Sequence changes in a minibinder against an Adonisia turfae acyltransferase

The target was 1-acyl-sn-glycerol-3-phosphate acyltransferase from Adonisia turfae.

Target sequence: MNHHPRQREPRLSLLLYYLFKWSVVNPMFRGYFRGRIYGAENMPKTGPVLVVANHASDFDPPIVSSCVRRPVSYMAKQELFKVPVLSPAIRAYGAYPVKRGGSARGAIQAALQQLEKGWAVGVFLQGTRTRDGRIPEPKLGAAMIAAKAQVPLVPVSLWGTHRILPRGGKFPKPLPVTVRIGPSIAPPESTKDKAALRTLTDYCCDRIHAMHDLGR

Starting binder sequence: DRRSRIVRAMESFVRYFRRAGGDPDSIETLSSFVRFARDAGDDDDDDDVRTAAGGFVMKIMSLLFDN

A model of the two together, with the target as the first chain:
């Protein structure tokens, strides 16, 4: 373990997290989408952790952060940091920019820096949205980050989010969403064993799919 | 009024996001929420304005996952 026991998100970030959660995300999730949460107790309350999820909707990131009950740090496009009011808020919320023209190594290094500061860091296992919330092509990036940082992975399944804002839709649909949070998974011991990275990646994918298959 | 302030704040964000190089598809999605919130004001349904503003903020947060 290569982090200090008392490191965690700044108090301003926690304040902004609860402000957005209770003013926007939770009313939308609980009220409008009739959201259900199972397994929230599986999410560590403090300390660095890698949150790994399926991805089928634009709304998945704010839903994940609200349901795991602590701020989740995400990478963000550089242009978001140029918007005057938004830039300070998203920096305080833990967003980190990804340099244009940077390598996958640069993105991994930025995630590692957030984990070293004690943040929960969010990644989607495939990296792109899928039509049905399944993960046909899981990527090794999450396993690589977890191995380098020696942090646990927490699998999260989002069910139903592919329907709430369909492509070309003008208004979110009040359709049900369920989030399931699974037990933490230990990181691989080393980044040098590619087979171990693949095995962990496939295991995470299987856990997410098993939870997703439970449906509503 | 509060509704007008919400719509103007949303419009201001879209303007700055476009100037910052925001992608056209995201600008169109955000703009559709602005239009819905503006049009709802004539028939006074606070739930519709709140839902449009909520969707707008959630779309902004979703941009944090651009891969």
């Amino acid at each position: 373990m290569n982090h200090h026991p008392r490191q965690r998100e700044p108090r301003l970030s926690l304040l902004l997290y609860y402000l957005f959660k209770w003013s926007v995300v939770n009313p939308m999730f609980r009220g409008y989408f009739r959201g259900r949460i199972y397994g929230a107790e599986n999410m560590p309350k403090t300390g660095p952790v890698l949150v790994v999820a399926n991805h089928a909707s634009d709304f998945d990131p704010p839903i994940v952060s609200s349901c795991v009950r602590r701020p989740v740090s995400y990478m963000a496009k550089q242009e978001l940091f140029k918007v005057p009011v938004l830039s300070p808020a998203i920096r305080a919320y833990g967003a980190y920019p990804v340099k244009r023209g940077g390598s996958a190594r640069g993105a991994i290094q930025a995630a590692l820096q957030q984990l070293e500061k004690g943040w929960a860091v969010g990644v989607f296992l495939q990296g792109t949205r899928t039509r049905d919330g399944r993960i046909p092509e899981p990527k090794l990036g999450a396993a690589m980050i977890a191995a380098k940082a020696q942090v646990p992975l927490v699998p999260v399944s989002l069910w139903g989010t592919h329907r709430i804002l369909p492509r070309g839709g003008k208004f979110p649909k009040p359709l049900p969403v369920t989030v399931r949070i699974g037990p933490s998974i230990a990181p691989p011991e080393s980044t040098k064993d590619k087979a171990a990275l693949r095995t962990l990646t496939d295991y995470c994918c299987d856990r997410i799919h098993a939870m997703h298959d439970l449906g509503r | 009024d509060r509704r007008s302030r919400i719509v103007r704040a949303m419009e201001s964000f879209v303007r700055y996001f476009r100037r910052a190089g925001g992608d056209p598809d995201s600008i169109e999605t955000l703009s559709s929420f602005v239009r819905f919130a503006r049009d709802a004001g004539d028939d006074d349904d606070d739930d519709d304005v709140r839902t449009a503003a909520g969707g707008f903020v959630m779309k902004i947060m979703s941009l944090l996952f651009d891969n």

Nothing was measured in a laboratory: all structures and effects on binding were computed predictions.

In trial 1, Phe36→Ser in helix 2 of the binder left predicted binding essentially unchanged. Serine still lay against target Phe171, as the ring had, suggesting that this contact did not require an aromatic side chain. The starting design was retained.

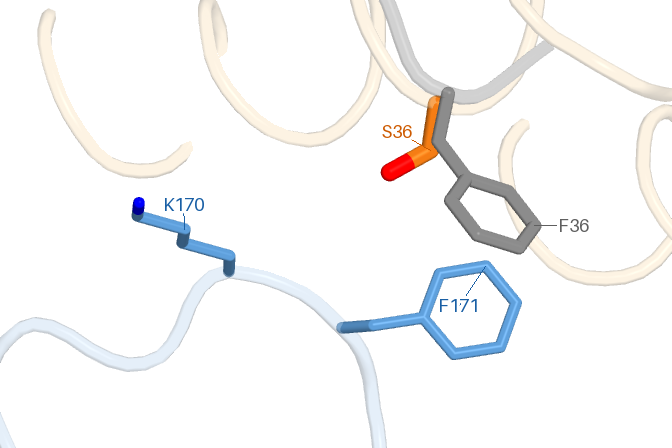
Binder Phe36→Ser beside target Lys170 and Phe171, with the old side chain in gray, the new one in orange and target residues in blue. Dashes in these pictures mark polar contacts in a single prediction; the text follows the consensus of the predictions, so the two can differ.

Trial 2 combined Phe13→His in helix 1 with Phe33→Leu in helix 2, and predicted binding was weaker. Binder Phe13 had contacted target Val83 and Leu86, and binder Phe33 had met target Leu165 and Pro172. The variant could not be placed reliably on the target, so its contacts were unknown. Either change may have removed useful hydrophobic surface, and both were discarded.

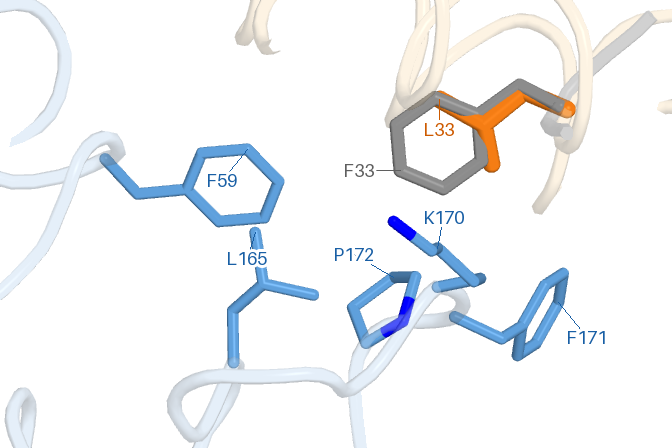
Binder Phe33→Leu near target Phe59, Leu165, Phe171 and Pro172.

Gly54→Arg and Leu64→Phe, both in helix 3, made up trial 3 and were predicted to strengthen binding. Glycine had only grazed target Val24 and Met28, whereas arginine lay along these residues and Pro27 and hydrogen-bonded to the backbone of target Ser23. Position 64 exchanged packing against target Tyr74 and Ala76 for Leu86 and Ile90, and formed a backbone hydrogen bond with Ala76. These additions apparently outweighed the contacts lost by binder Phe13 and Ala20, although the share of each change could not be separated. Both were carried forward.

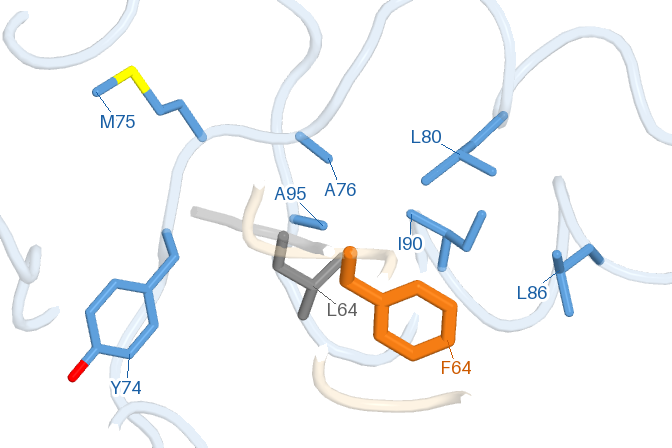
Binder Leu64→Phe among target Tyr74, Ala76, Leu86 and Ile90.

With Asn67→Gln at the binder's C-terminus in trial 4, predicted binding stayed about level with that of the best design so far. Asparagine had skimmed target Gly127, Thr128 and Arg129, while the longer glutamine rested against target Met75. Binder Asp66 also gained a salt bridge to target Lys77, but the new contacts brought no evident benefit and the change was not kept.

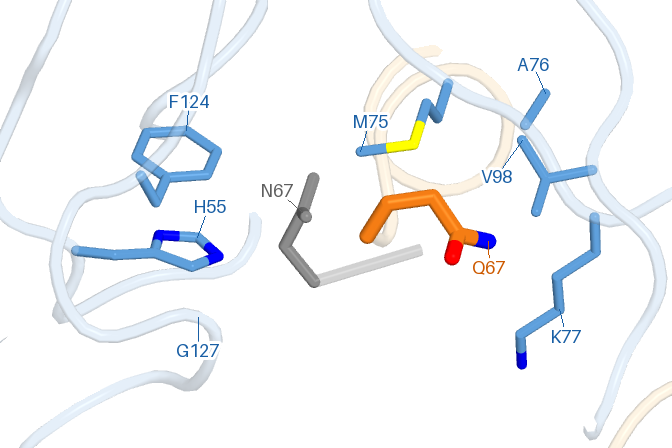
Binder Asn67→Gln near target Met75, Lys77 and Gly127.

Trial 5 introduced Gly55→Phe in helix 3, and predicted binding was improved. Glycine had made only marginal contact with target Met28 and Phe59. The new ring nestled among target Met28, Tyr32, Phe33, Phe59, Phe171 and Pro172, and the binder's own Phe33 gained contact with target Phe59. The likely explanation was that phenylalanine filled a largely aromatic pocket that glycine had left empty; it may also have suited the helix better. The change was kept.

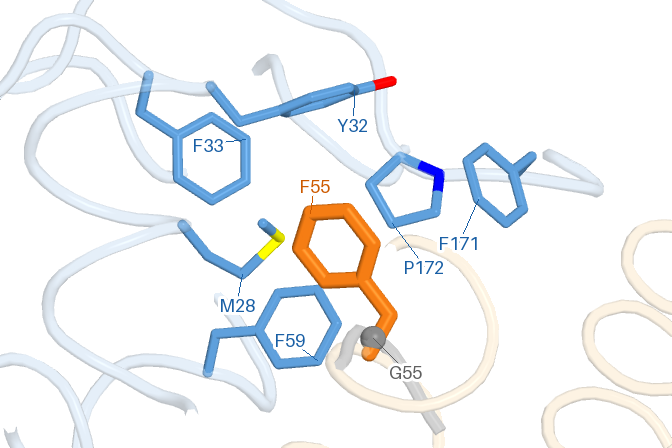
Binder Gly55→Phe with target Met28, Tyr32, Phe33, Phe59, Phe171 and Pro172.

In trial 6, Leu63→Met in helix 3 and Asp66→Pro in the C-terminal tail made no appreciable difference to predicted binding. Methionine settled against target Leu80, which leucine had only brushed, and proline met target Met75 as aspartate had. In this pairing, the negative charge at position 66 appeared dispensable. Neither change was adopted.

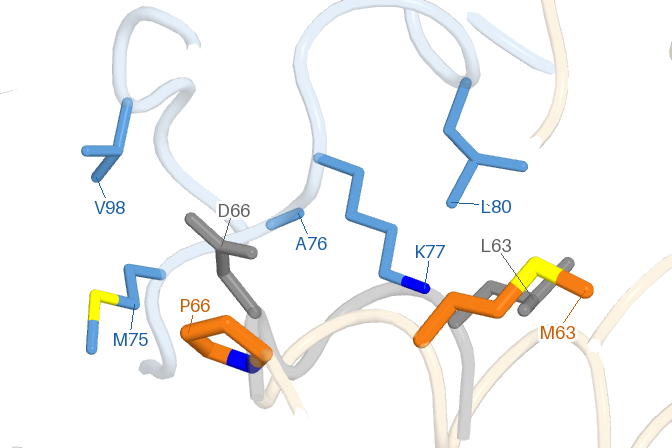
Binder Leu63→Met and Asp66→Pro near target Met75, Lys77 and Leu80.

Trial 7 paired Phe33→Ala with Phe36→Gly in helix 2, and predicted binding was reduced. Binder Phe33 had covered target Phe59, Phe171 and Pro172, and binder Phe36 had also touched Phe171. Neither small replacement maintained contact with the target, and binder Phe64 lost its backbone hydrogen bond to target Ala76. The earlier tolerance of serine at position 36 pointed toward position 33 as the cause, though glycine could also have destabilized the helix. The pair was dropped.

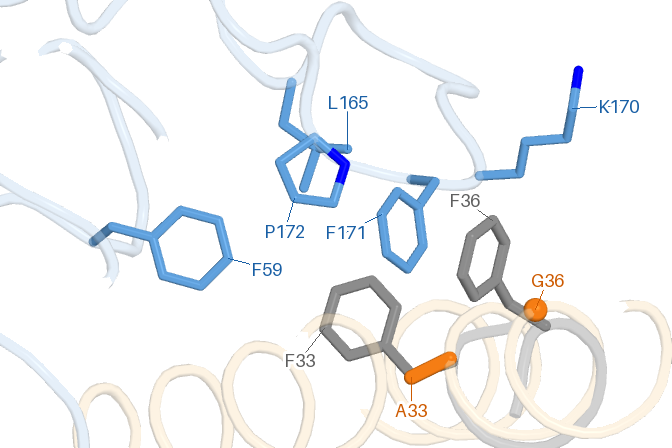
Binder Phe33→Ala and Phe36→Gly facing target Phe59, Phe171 and Pro172.

In trial 8, Ser32→Asn in helix 2 and Phe65→Ala in the tail gave stronger predicted binding. Asparagine stayed against target Lys170 but lacked serine's hydrogen bond to its backbone. Alanine preserved the contacts with target Pro61 and Tyr74 and added Phe124, while a backbone hydrogen bond from position 65 to target Met75 disappeared. Binder Phe33 also regained target Leu165. A smaller residue may have let the tail fit more easily, but the contacts did not clearly explain the gain or assign it to either change. Both entered the best design so far.

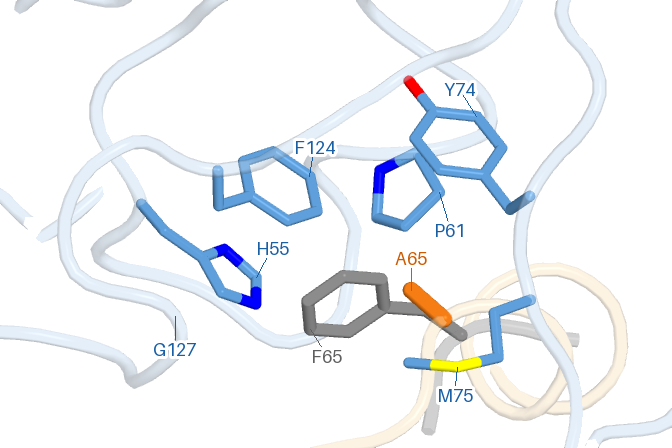
Binder Phe65→Ala among target Pro61, Tyr74, Met75 and Phe124.

The helix 2 changes of trial 9, Phe33→Met and Phe36→Leu, were predicted to weaken binding. Methionine still reached target Phe59, Phe171 and Pro172 but no longer Leu165. Leucine kept the contact with target Phe171, whereas binder Ala52 lost it. Both replacements were hydrophobic, suggesting that this patch preferred the size and flat shape of a ring, probably at position 33. The phenylalanines were retained.

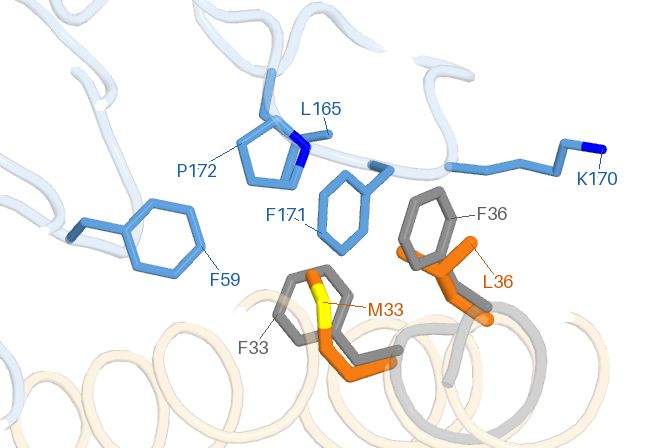
Binder Phe33→Met and Phe36→Leu beside target Phe59, Leu165, Phe171 and Pro172.

Trial 10 repeated Asn67→Gln in the tail, which now contained Ala65, and predicted binding was unchanged. The residue again moved from glancing contacts, here with target His55 and Gly127 to Arg129, onto target Met75. The change was set aside.

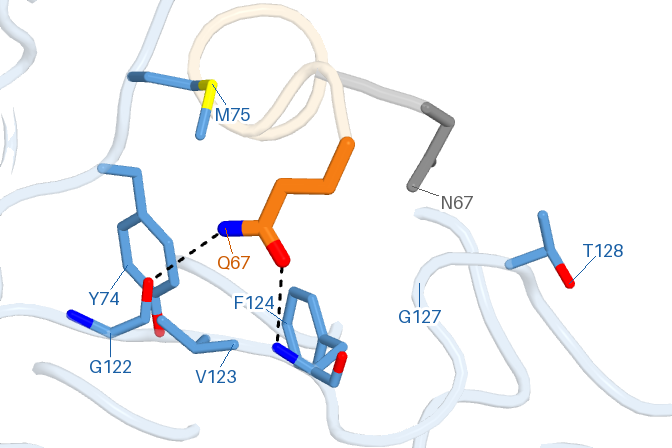
Binder Asn67→Gln near target Met75, Gly127 and Thr128.

In trial 11, Arg5→Ala in helix 1 accompanied Asn67→Gln, with little effect on predicted binding. Neither residue at position 5 engaged the target consistently, which probably explained why its charge could be removed. Glutamine replaced asparagine's light contacts with packing against target Met75 and Gly127. Neither change was kept.

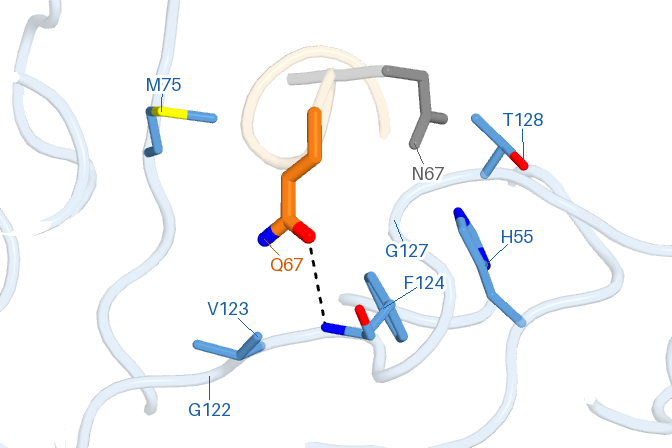
Binder Asn67→Gln with target His55, Met75 and Gly127.

Trial 12 joined Tyr16→Leu in helix 1 to Asn67→Gln, and predicted binding remained about the same. Leucine gave up tyrosine's contact with target Val83. Glutamine met target Met75 and hydrogen-bonded to the backbone of target Gly122, and binder Asp66 formed a salt bridge with target Lys77. The loss and gains may have cancelled, or each may have mattered little. The pair was not carried forward.

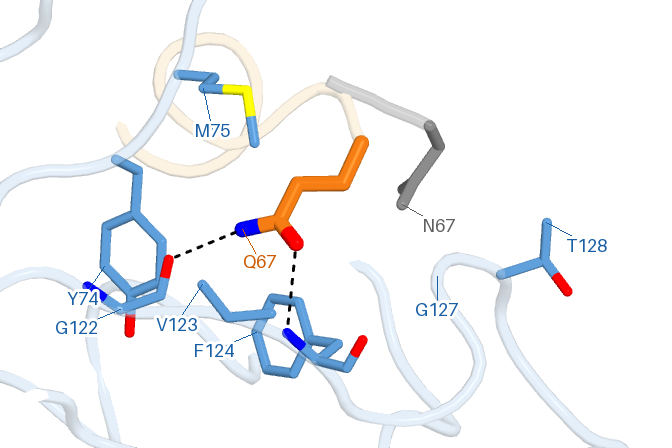
Binder Asn67→Gln beside target Met75, Gly122 and Phe124.

Phe17→Tyr in helix 1 and Phe36→His in helix 2 left predicted binding unchanged in trial 13. Tyrosine kept the contact with target Leu80 and added Glu79, while histidine took over the contact with target Phe171. Target Lys77 gained a salt bridge to binder Asp23 and a backbone hydrogen bond to binder Leu63. More polar rings thus seemed acceptable at both sites without offering an advantage, and they were not adopted.

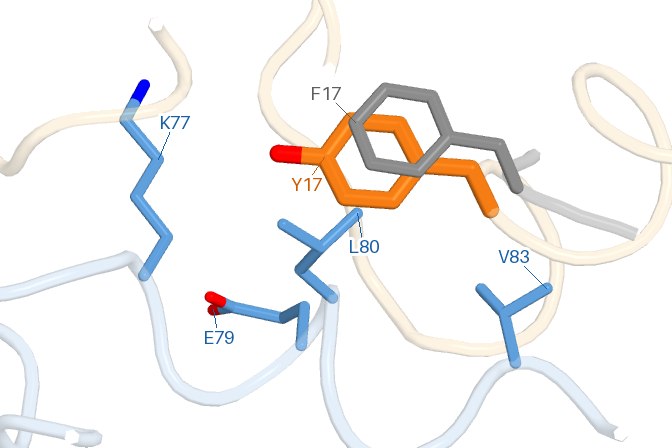
Binder Phe17→Tyr near target Lys77, Glu79, Leu80 and Val83.

Trial 14 reversed a charge in helix 3 with Lys59→Glu, and predicted binding was similar to that of the best design so far. Lysine had formed a salt bridge with target Asp58 but also sat near the positive target Arg129. Glutamate remained against Asp58, now with like charges adjacent. Each residue therefore faced some repulsion, which may explain why neither was preferred. Lysine stayed.

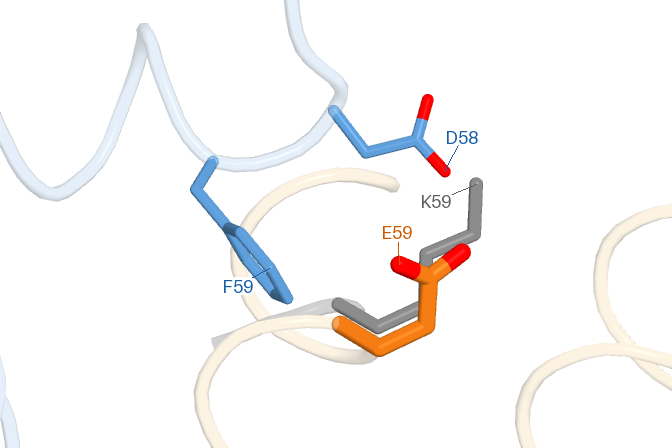
Binder Lys59→Glu beside target Asp58 and Phe59.

In trial 15, Ala52→Ile in helix 3 reduced predicted binding. Both side chains touched target Phe171, but with isoleucine present, binder Thr51 lost that partner, and binder Asn32 and Phe33 lost target Lys170 and Leu165, respectively. New contacts from binder Phe13 and Phe36 did not compensate. The bulkier, branched residue probably displaced neighboring packing around this target loop, and it was rejected.

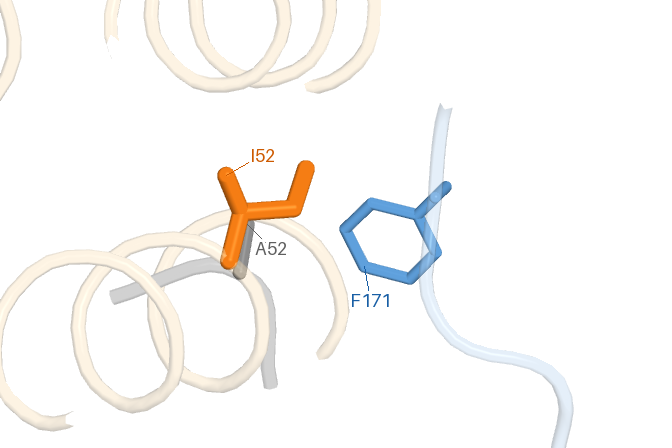
Binder Ala52→Ile next to target Phe171.

Trial 16 made the change Asp25→Glu in helix 2, and predicted binding did not shift appreciably. Aspartate had no persistent target contact, and the longer glutamate only just reached target Arg129, apparently too loosely for the opposite charges to help. Aspartate was retained.

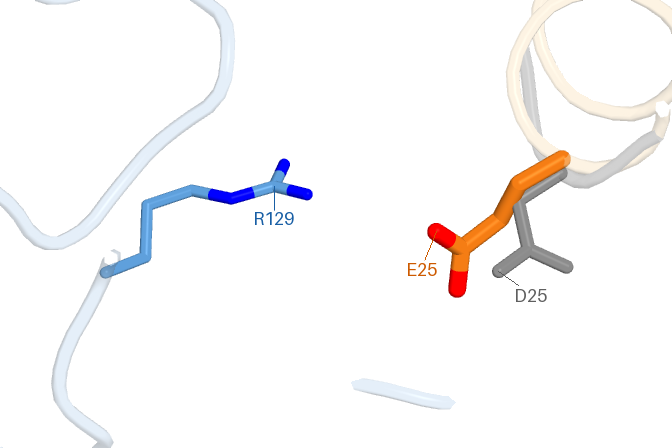
Binder Asp25→Glu near target Arg129.

The best design overall came from trial 8 and carried Ser32→Asn, Gly54→Arg, Gly55→Phe, Leu64→Phe and Phe65→Ala. Its predicted binding was far stronger than that of the starting design, and its interface was modelled with confidence.

Final binder sequence: DRRSRIVRAMESFVRYFRRAGGDPDSIETLSNFVRFARDAGDDDDDDDVRTAARFFVMKIMSLFADN

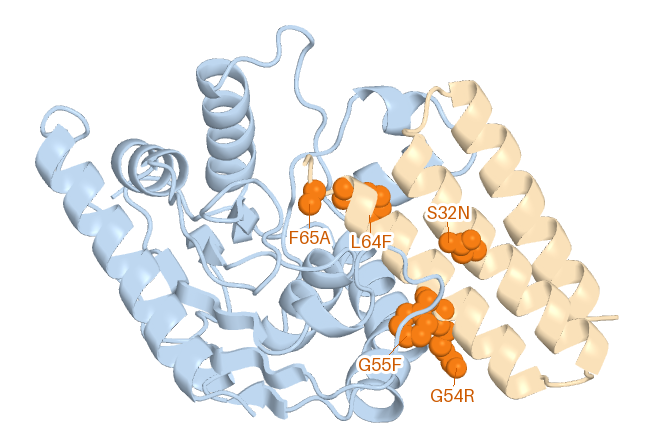
The final complex, with the target in pale blue, the binder in pale orange and the side chains that differ from the start as orange spheres.

Taken together, the predictions favored a largely hydrophobic interface carried by binder helix 3. The clearest single preference was for phenylalanine at position 55, in the pocket around target Met28, Tyr32, Phe59 and Phe171. Binder Arg54 and Phe64 were favored as a pair, combining nonpolar packing with hydrogen bonds to the target backbone, and Asn32 was favored together with a small Ala65. Binder Thr51, Val57, Met58, Ile60, Met61 and Ser62 also lined the interface but were never varied.

In helix 2, the predictions favored keeping binder Phe33 against target Phe59, Leu165, Phe171 and Pro172. Every variant lacking it had weaker predicted binding, although each included a second change. Position 36 accepted serine or histidine, and changes at binder positions 25, 59 and 67 offered no predicted gain. The changes to avoid were added bulk such as isoleucine at position 52 and removal of the ring at position 33 together with that at 13 or 36.